Q: A lone tryptophan sits in a loop beside the helices of this Listeria protein, a WXG100 family type VII secretion target. What does its surface ask of a minibinder?

Target: MANRIKIHGDKLEEAISYANQLEKSIQESYQKCETFKGNLDDSKWSGAARDAFVAYFDLIYQYHQELHTTITYNGKALKALHTHIADYNDLPKVKEVRNLS

Starting binder: MDKKELVEKLKEYNPDLAKAFEKSPDDDNLEDAIELIALFFDERKQHKKVTDYVDSIDDGDDDFLSDLKDQLDILDKLADKFEKELEEEDD

Backbone model:
């Protein structure tokens, strides 16, 4: 427990940054699916491309609903990552590195 | 990724959708649909990048990295399930 801070800051910070970017991408993709769903309901888009895409979109939307649910409710490590990022960024060593950047 | 690259990639997964997109006149709805699919592919690339990086730095003694790997694996299983459904969906 007391040794978590001894994990190398550069490597752990990079892993945290990549995981945070992935989570933001999942949230952004989910929101885009929600917006697109609304647009499809109101859309004047018609034709074979629209019909083929709607079937594909239904699967993408279900996928992103499951990803969103997993991150929100089953994402124990991802929730710990959010807490860890906040605590890590508040350490004097991390603040010093950020200011130099 | 541009439309041509995305359509070419789609031919592997959903050739009927790729053909329909190729034949369709460009408009805002088609562009939005292409962007959404491109986001999905980019998200899958980011997922693999994170998994590979965490695996490369994990020496087995870090509980946080181990928990992160477990969560990434759950997400990967969801993605694998979805990709298999994409291969079957139009029937």
């Amino acid at each position: 427990m007391a040794n978590r801070i001894k994990i190398h800051g550069d490597k752990l910070e990079e892993a945290i940054s990549y995981a945070n970017q992935l989570e933001k991408s999942i949230q952004e993709s989910y929101q885009k699916c929600e917006t697109f769903k609304g647009n499809l309901d109101d859309s004047k888009w018609s034709g074979a491309a629209r019909d083929a895409f709607v079937a594909y979109f239904d699967l993408i939307y279900q996928y992103h609903q499951e990803l969103h649910t997993t991150i929100t409710y089953n994402g124990k490590a991802l929730k710990a990552l959010h807490t860890h990022i906040a605590d890590y960024n508040d350490l004097p060593k991390v603040k010093e590195v950020r200011n130099l950047s | 990724m541009d439309k041509k690259e995305l359509v070419e990639k789609l031919k592997e997964y959903n050739p009927d959708l790729a053909k329909a997109f190729e034949k369709s006149p460009d408009d805002d709805n088609l562009e939005d649909a292409i962007e959404l699919i491109a986001l999905f592919f980019d998200e899958r690339k980011q997922h693999k990048k994170v998994t590979d990086y965490v695996d490369s730095i994990d020496d087995g003694d870090d509980d946080f990295l181990s928990d992160l790997k477990d969560q990434l694996d759950i997400l990967d299983k969801l993605a694998d399930k979805f990709e298999k459904e994409l291969e079957e969906e139009d029937d």

A: Each mutant is compared with the reference, the best design so far. All structures and effects come from computational modelling of the interface, and none is confirmed by experiment. Changes and numbered positions belong to the binder; residues with three-letter names are the target's unless stated otherwise.

Q: What about A33M, at a helix 3 alanine against Phe36, Trp45 and Phe53?

A: Predicted affinity decreases. Methionine keeps those neighbors and reaches Val54 and Phe57, but may crowd a snug aromatic patch.

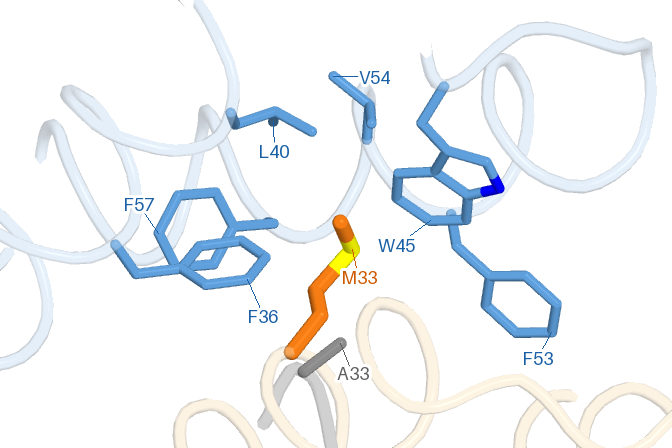
A33M near target Phe36, Trp45 and Phe53, with the old side chain gray, the new orange and target residues blue. Throughout, dashed lines are the polar contacts of just the one model drawn; some don't hold up in repeat predictions, and the text doesn't count them.

Q: And L30M with L75V? The first leucine grazes Trp45; the second, in helix 4, rests on Leu67 and Thr70.

A: Predicted binding is weaker. Methionine stays peripheral, while valine only skims Leu67 and Thr70, perhaps too short to fill the space. Either change could be responsible.

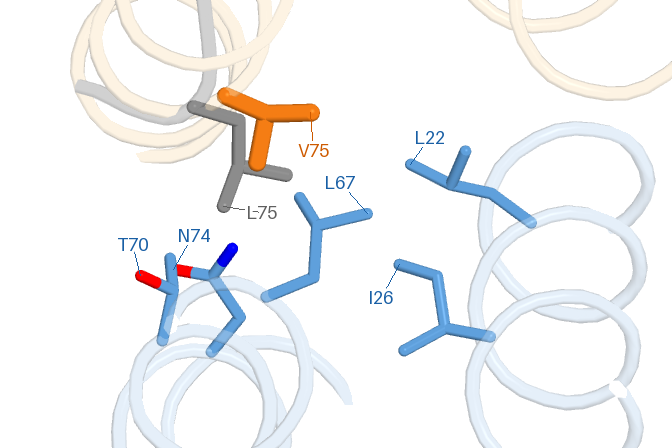
L75V near target Leu67 and Thr70.

Q: What does F21Y do in helix 2, where phenylalanine meets Ala49 and Phe53?

A: Predicted affinity decreases sharply. Tyrosine makes no lasting target contact, suggesting that this nonpolar spot cannot accommodate its hydroxyl.

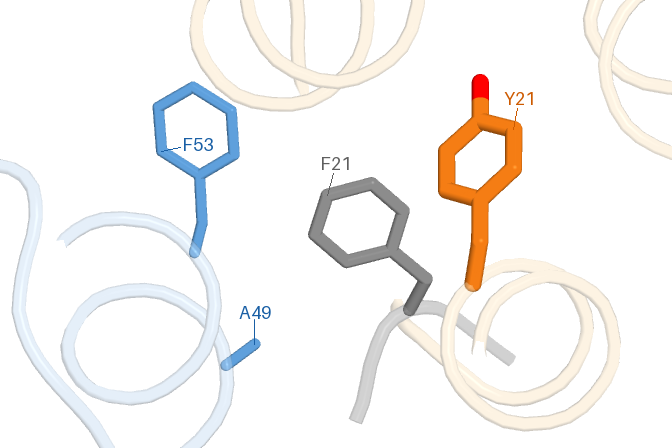
F21Y beside target Ala49 and Phe53.

Q: How about E85F, at a helix 4 glutamate that brushes Leu59?

A: It is computed to be unfavorable. Phenylalanine does settle against Leu59, so the contacts leave this unexplained.

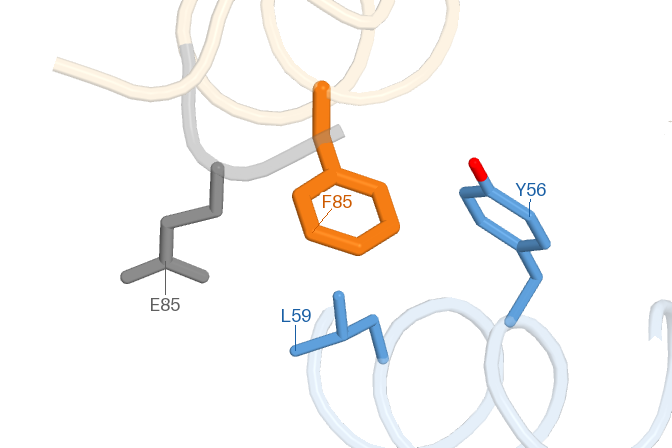
E85F with target Tyr56 and Leu59.

Q: What of N29M with E43D in helix 3? The asparagine touches Trp45; the glutamate hydrogen-bonds to His64 and the Ile26 backbone.

A: This mutant is expected to be a weaker binder. Methionine spreads around Trp45, while aspartate bonds to Ser25 and Ser29 instead. Bulk at 29 or shorter reach at 43 may be the cost.

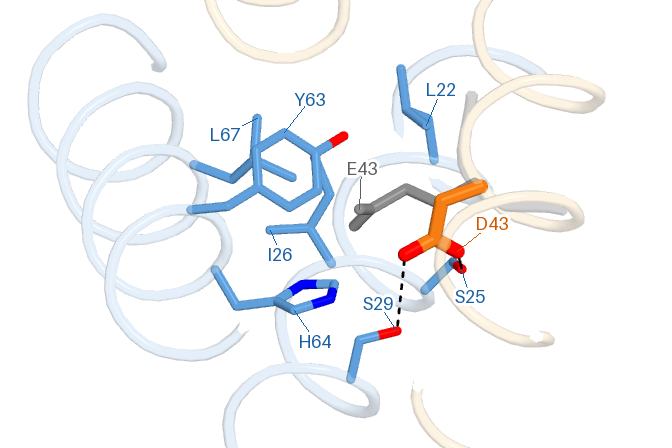
E43D among target Ser25, Ile26, Ser29 and His64.

Q: And L75Q, replacing the leucine on Leu67 and Thr70?

A: Predicted affinity increases, making this the reference. Glutamine keeps both contacts and hydrogen-bonds to Thr70. It probably supplies both the reach valine lacks and a partner for the threonine hydroxyl.

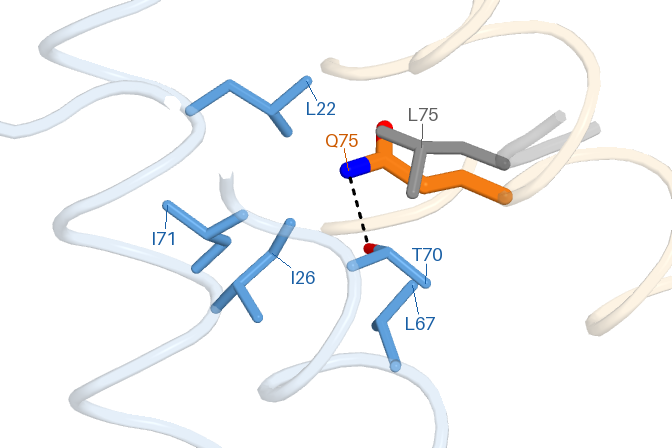
L75Q near target Leu67 and Thr70.

Q: What about Q46K with E89L? The helix 3 glutamine bonds to Ser25 and the Gln21 backbone; the loop glutamate has no stable partner.

A: Predicted binding is about the same, so neither is kept. Lysine loses those bonds while leucine meets Ala55, Tyr56 and Leu59, so the effects may cancel.

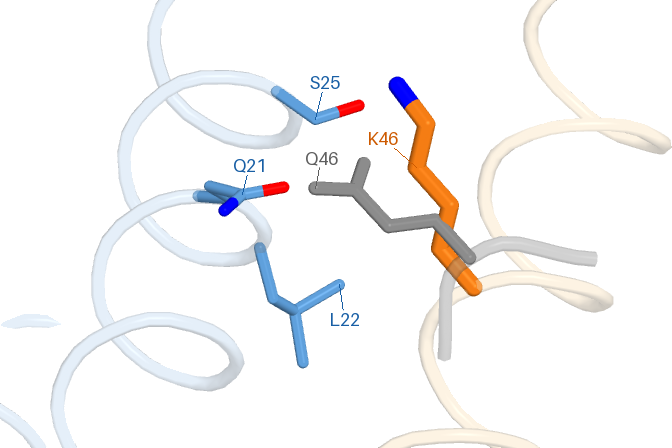
Q46K beside target Gln21, Leu22 and Ser25.

Q: How does D62Y fare, at a loop aspartate lightly touching His8 and Leu12?

A: It is computed to be neutral and is dropped. Tyrosine lies against both, but binder Asp59 loses its hydrogen bond to His8, possibly an even trade.

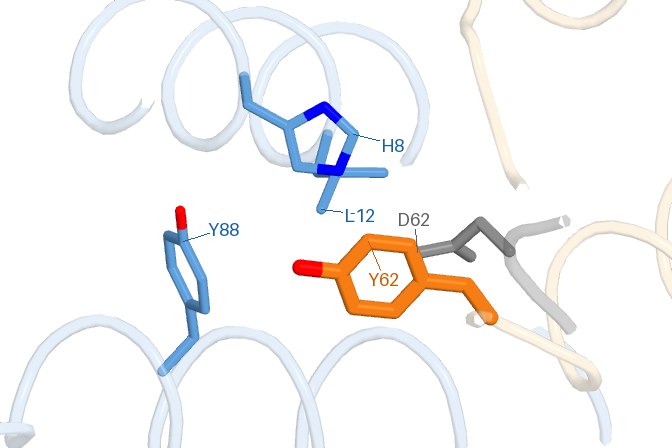
D62Y with target His8 and Leu12.

Q: And F40L with V54A in helix 3? The phenylalanine contacts Ile60 and Tyr63; the valine just reaches Ala15.

A: Predicted affinity hardly moves, and the reference stands. Leucine keeps both partners, and alanine gives up only a marginal contact, which may explain the tolerance.

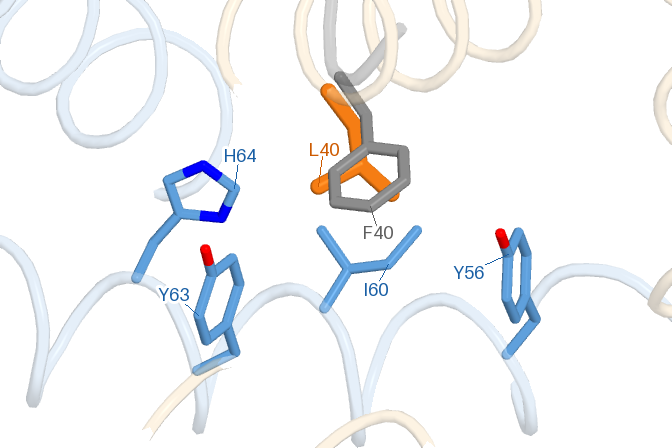
F40L near target Ile60 and Tyr63.

Q: What of L39F with V54I? That helix 3 leucine leans on Lys32, and the valine again grazes Ala15.

A: Predicted binding is stronger, and both join the reference. Phenylalanine covers Ser25, Glu28, Ser29 and Lys32, while isoleucine sits firmly on Ala15. Broader coverage of this target helix probably helps, though neither change can take sole credit.

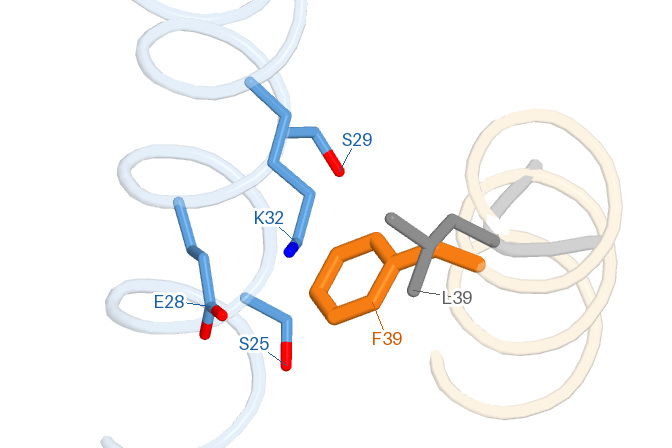
L39F alongside target Ser25, Glu28, Ser29 and Lys32.

Q: How about A33M with Y53L, also in helix 3? The alanine touches Trp45 and Phe53; the tyrosine contacts Ala15 and Tyr18 and hydrogen-bonds to Glu14.

A: Predicted binding is much weaker. Leucine retains the packing but cannot bond to Glu14, and methionine again extends to Val54 and Phe57. Since A33M alone is unfavorable, crowding and the lost bond may both contribute.

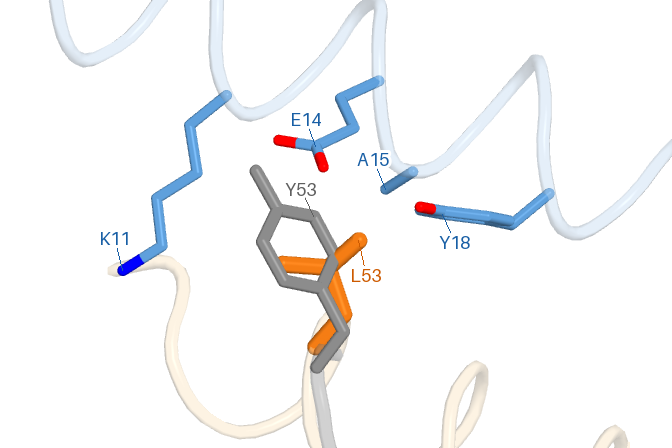
Y53L near target Glu14, Ala15 and Tyr18.

Q: And F82Y in helix 4, where the ring sits among Tyr56, Leu59, Ile60 and Tyr63?

A: Predicted affinity is essentially unchanged, so phenylalanine stays. Tyrosine shifts toward Gln62 and Glu66, and a hydrogen bond to the latter may offset lost nonpolar contact.

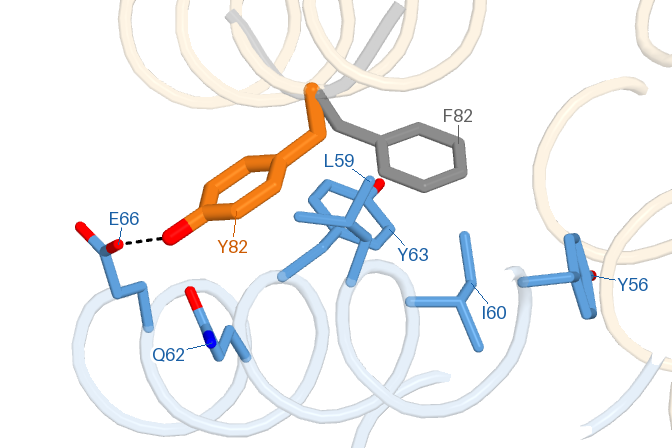
F82Y among target Leu59, Ile60, Tyr63 and Glu66.

Q: What about H47Q with Q71I? The helix 3 histidine touches Leu22; the helix 4 glutamine meets Tyr73 and bonds to the Asn74 backbone.

A: The pair is computed to be neutral and is not retained. Position 47 still touches Leu22, while isoleucine reaches Ala77, Leu78 and Leu81 and bonds to Asn74 through its own backbone. The old and new contacts seem comparable.

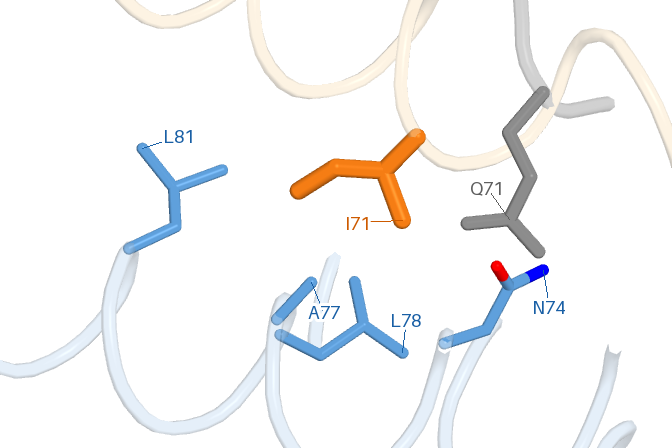
Q71I near target Asn74, Ala77, Leu78 and Leu81, with the old binder overlaid on the new pose.

Q: And E43Y with L86T? The glutamate now bonds to Ser29 and the Ile26 backbone; the helix 4 leucine rests on Leu59.

A: Predicted affinity decreases. Tyrosine contacts Leu22, Ile26 and Leu67 without those bonds, and threonine leaves Leu59 to bond with Tyr56. Losing either the polar anchor or the leucine's packing could explain it.

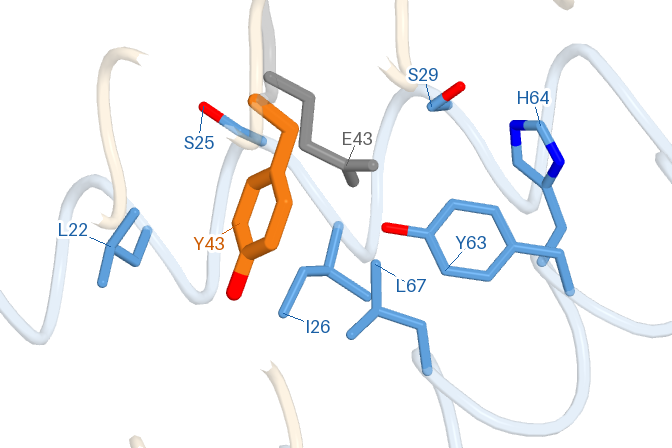
E43Y among target Leu22, Ile26, Ser29 and Leu67.

Q: What of A20F with Q75L? The helix 2 alanine skims Ala48, Ala49 and Ala52; the glutamine touches Leu67 and bonds to Thr70.

A: This is expected to be a far weaker binder. Phenylalanine presses on the three alanines, where room may be scarce, and leucine forfeits the Thr70 bond. Reversing a favorable change likely accounts for some of the drop.

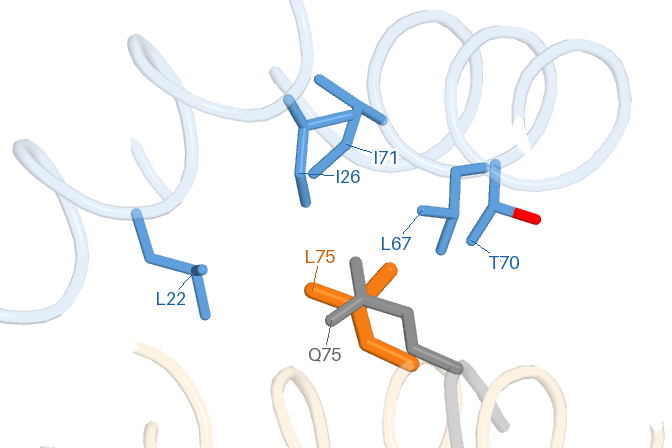
Q75L near target Leu67, Thr70 and Ile71.

Q: How about L36F with L65M? The helix 3 leucine lies among Lys32, Phe36, Phe53 and Phe57; the helix 4 one touches Leu12.

A: Predicted binding is similar, leaving the reference in place. Phenylalanine adds Cys33 and Ile60, and methionine adds Ala15. Leucine may already fill both sites adequately.

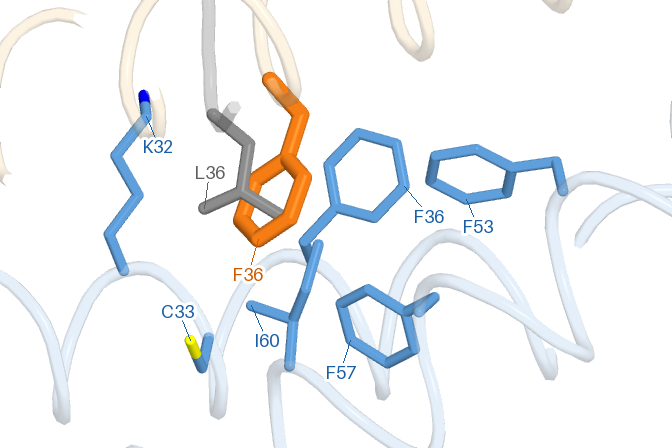
L36F among target Lys32, Phe36, Phe53 and Phe57.

Q: And N29W with F39S? The asparagine meets Trp45, while the phenylalanine spans Ser25, Glu28, Ser29 and Lys32.

A: Together they are computed to be unfavorable. Tryptophan adds Phe36, Asn39, Leu40 and Ser43, but serine merely brushes Lys32. Lost coverage is a plausible cause, although both mutants with a bulkier position 29 fare worse.

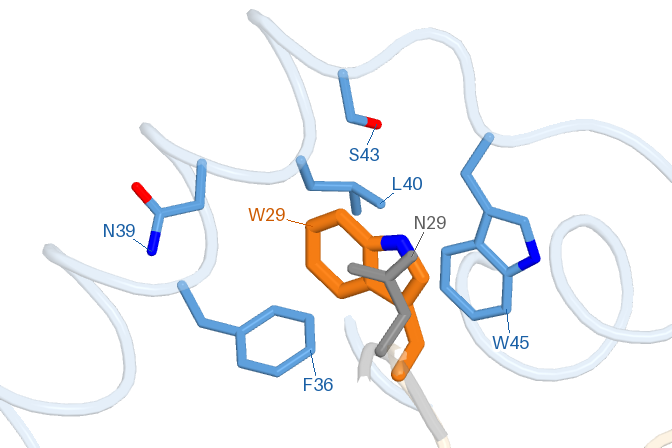
N29W beside target Phe36, Asn39, Leu40, Ser43 and Trp45.

Q: Which design comes out best overall?

A: The one carrying L39F, V54I and L75Q, which is expected to be a stronger binder than the start and has a confidently modelled interface.

Final binder: MDKKELVEKLKEYNPDLAKAFEKSPDDDNLEDAIELIAFFFDERKQHKKVTDYIDSIDDGDDDFLSDLKDQLDIQDKLADKFEKELEEEDD

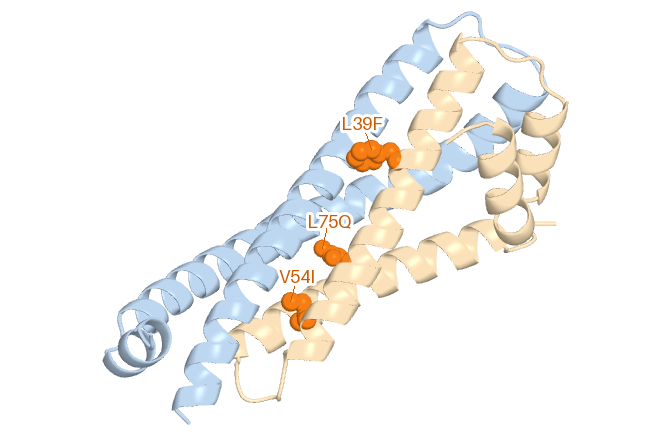
The final complex, with the target pale blue, the binder pale orange and side chains that differ from the start as orange spheres.

Q: So what does this target want from a binder?

A: The predictions favor a long nonpolar face with a few well-placed polar groups. Binder Leu17, Phe21, Ala33, Leu36 and Ile37 cover the aromatic patch around target Trp45, Phe53 and Tyr56. Binder Phe39 and Ile54, favored as a pair, extend the packing, while binder Phe64 and Phe82 support either end of helix 4.

Among polar groups, the clearest predicted gain is glutamine at 75, facing Thr70. Glutamate at 43 and tyrosine at 53 also appear worth keeping for their hydrogen bonds, though that evidence comes from paired changes. Positions 36 and 40 seem to accept leucine or phenylalanine, and 82 takes phenylalanine or tyrosine.

The predictions argue against tyrosine at 21, methionine at 33 and phenylalanine at 85, and less certainly against bulk at 20 or 29 and shorter side chains at 39, 43 or 75. They favor side chains that match the local space and polarity, since touching more of the target often brings no gain.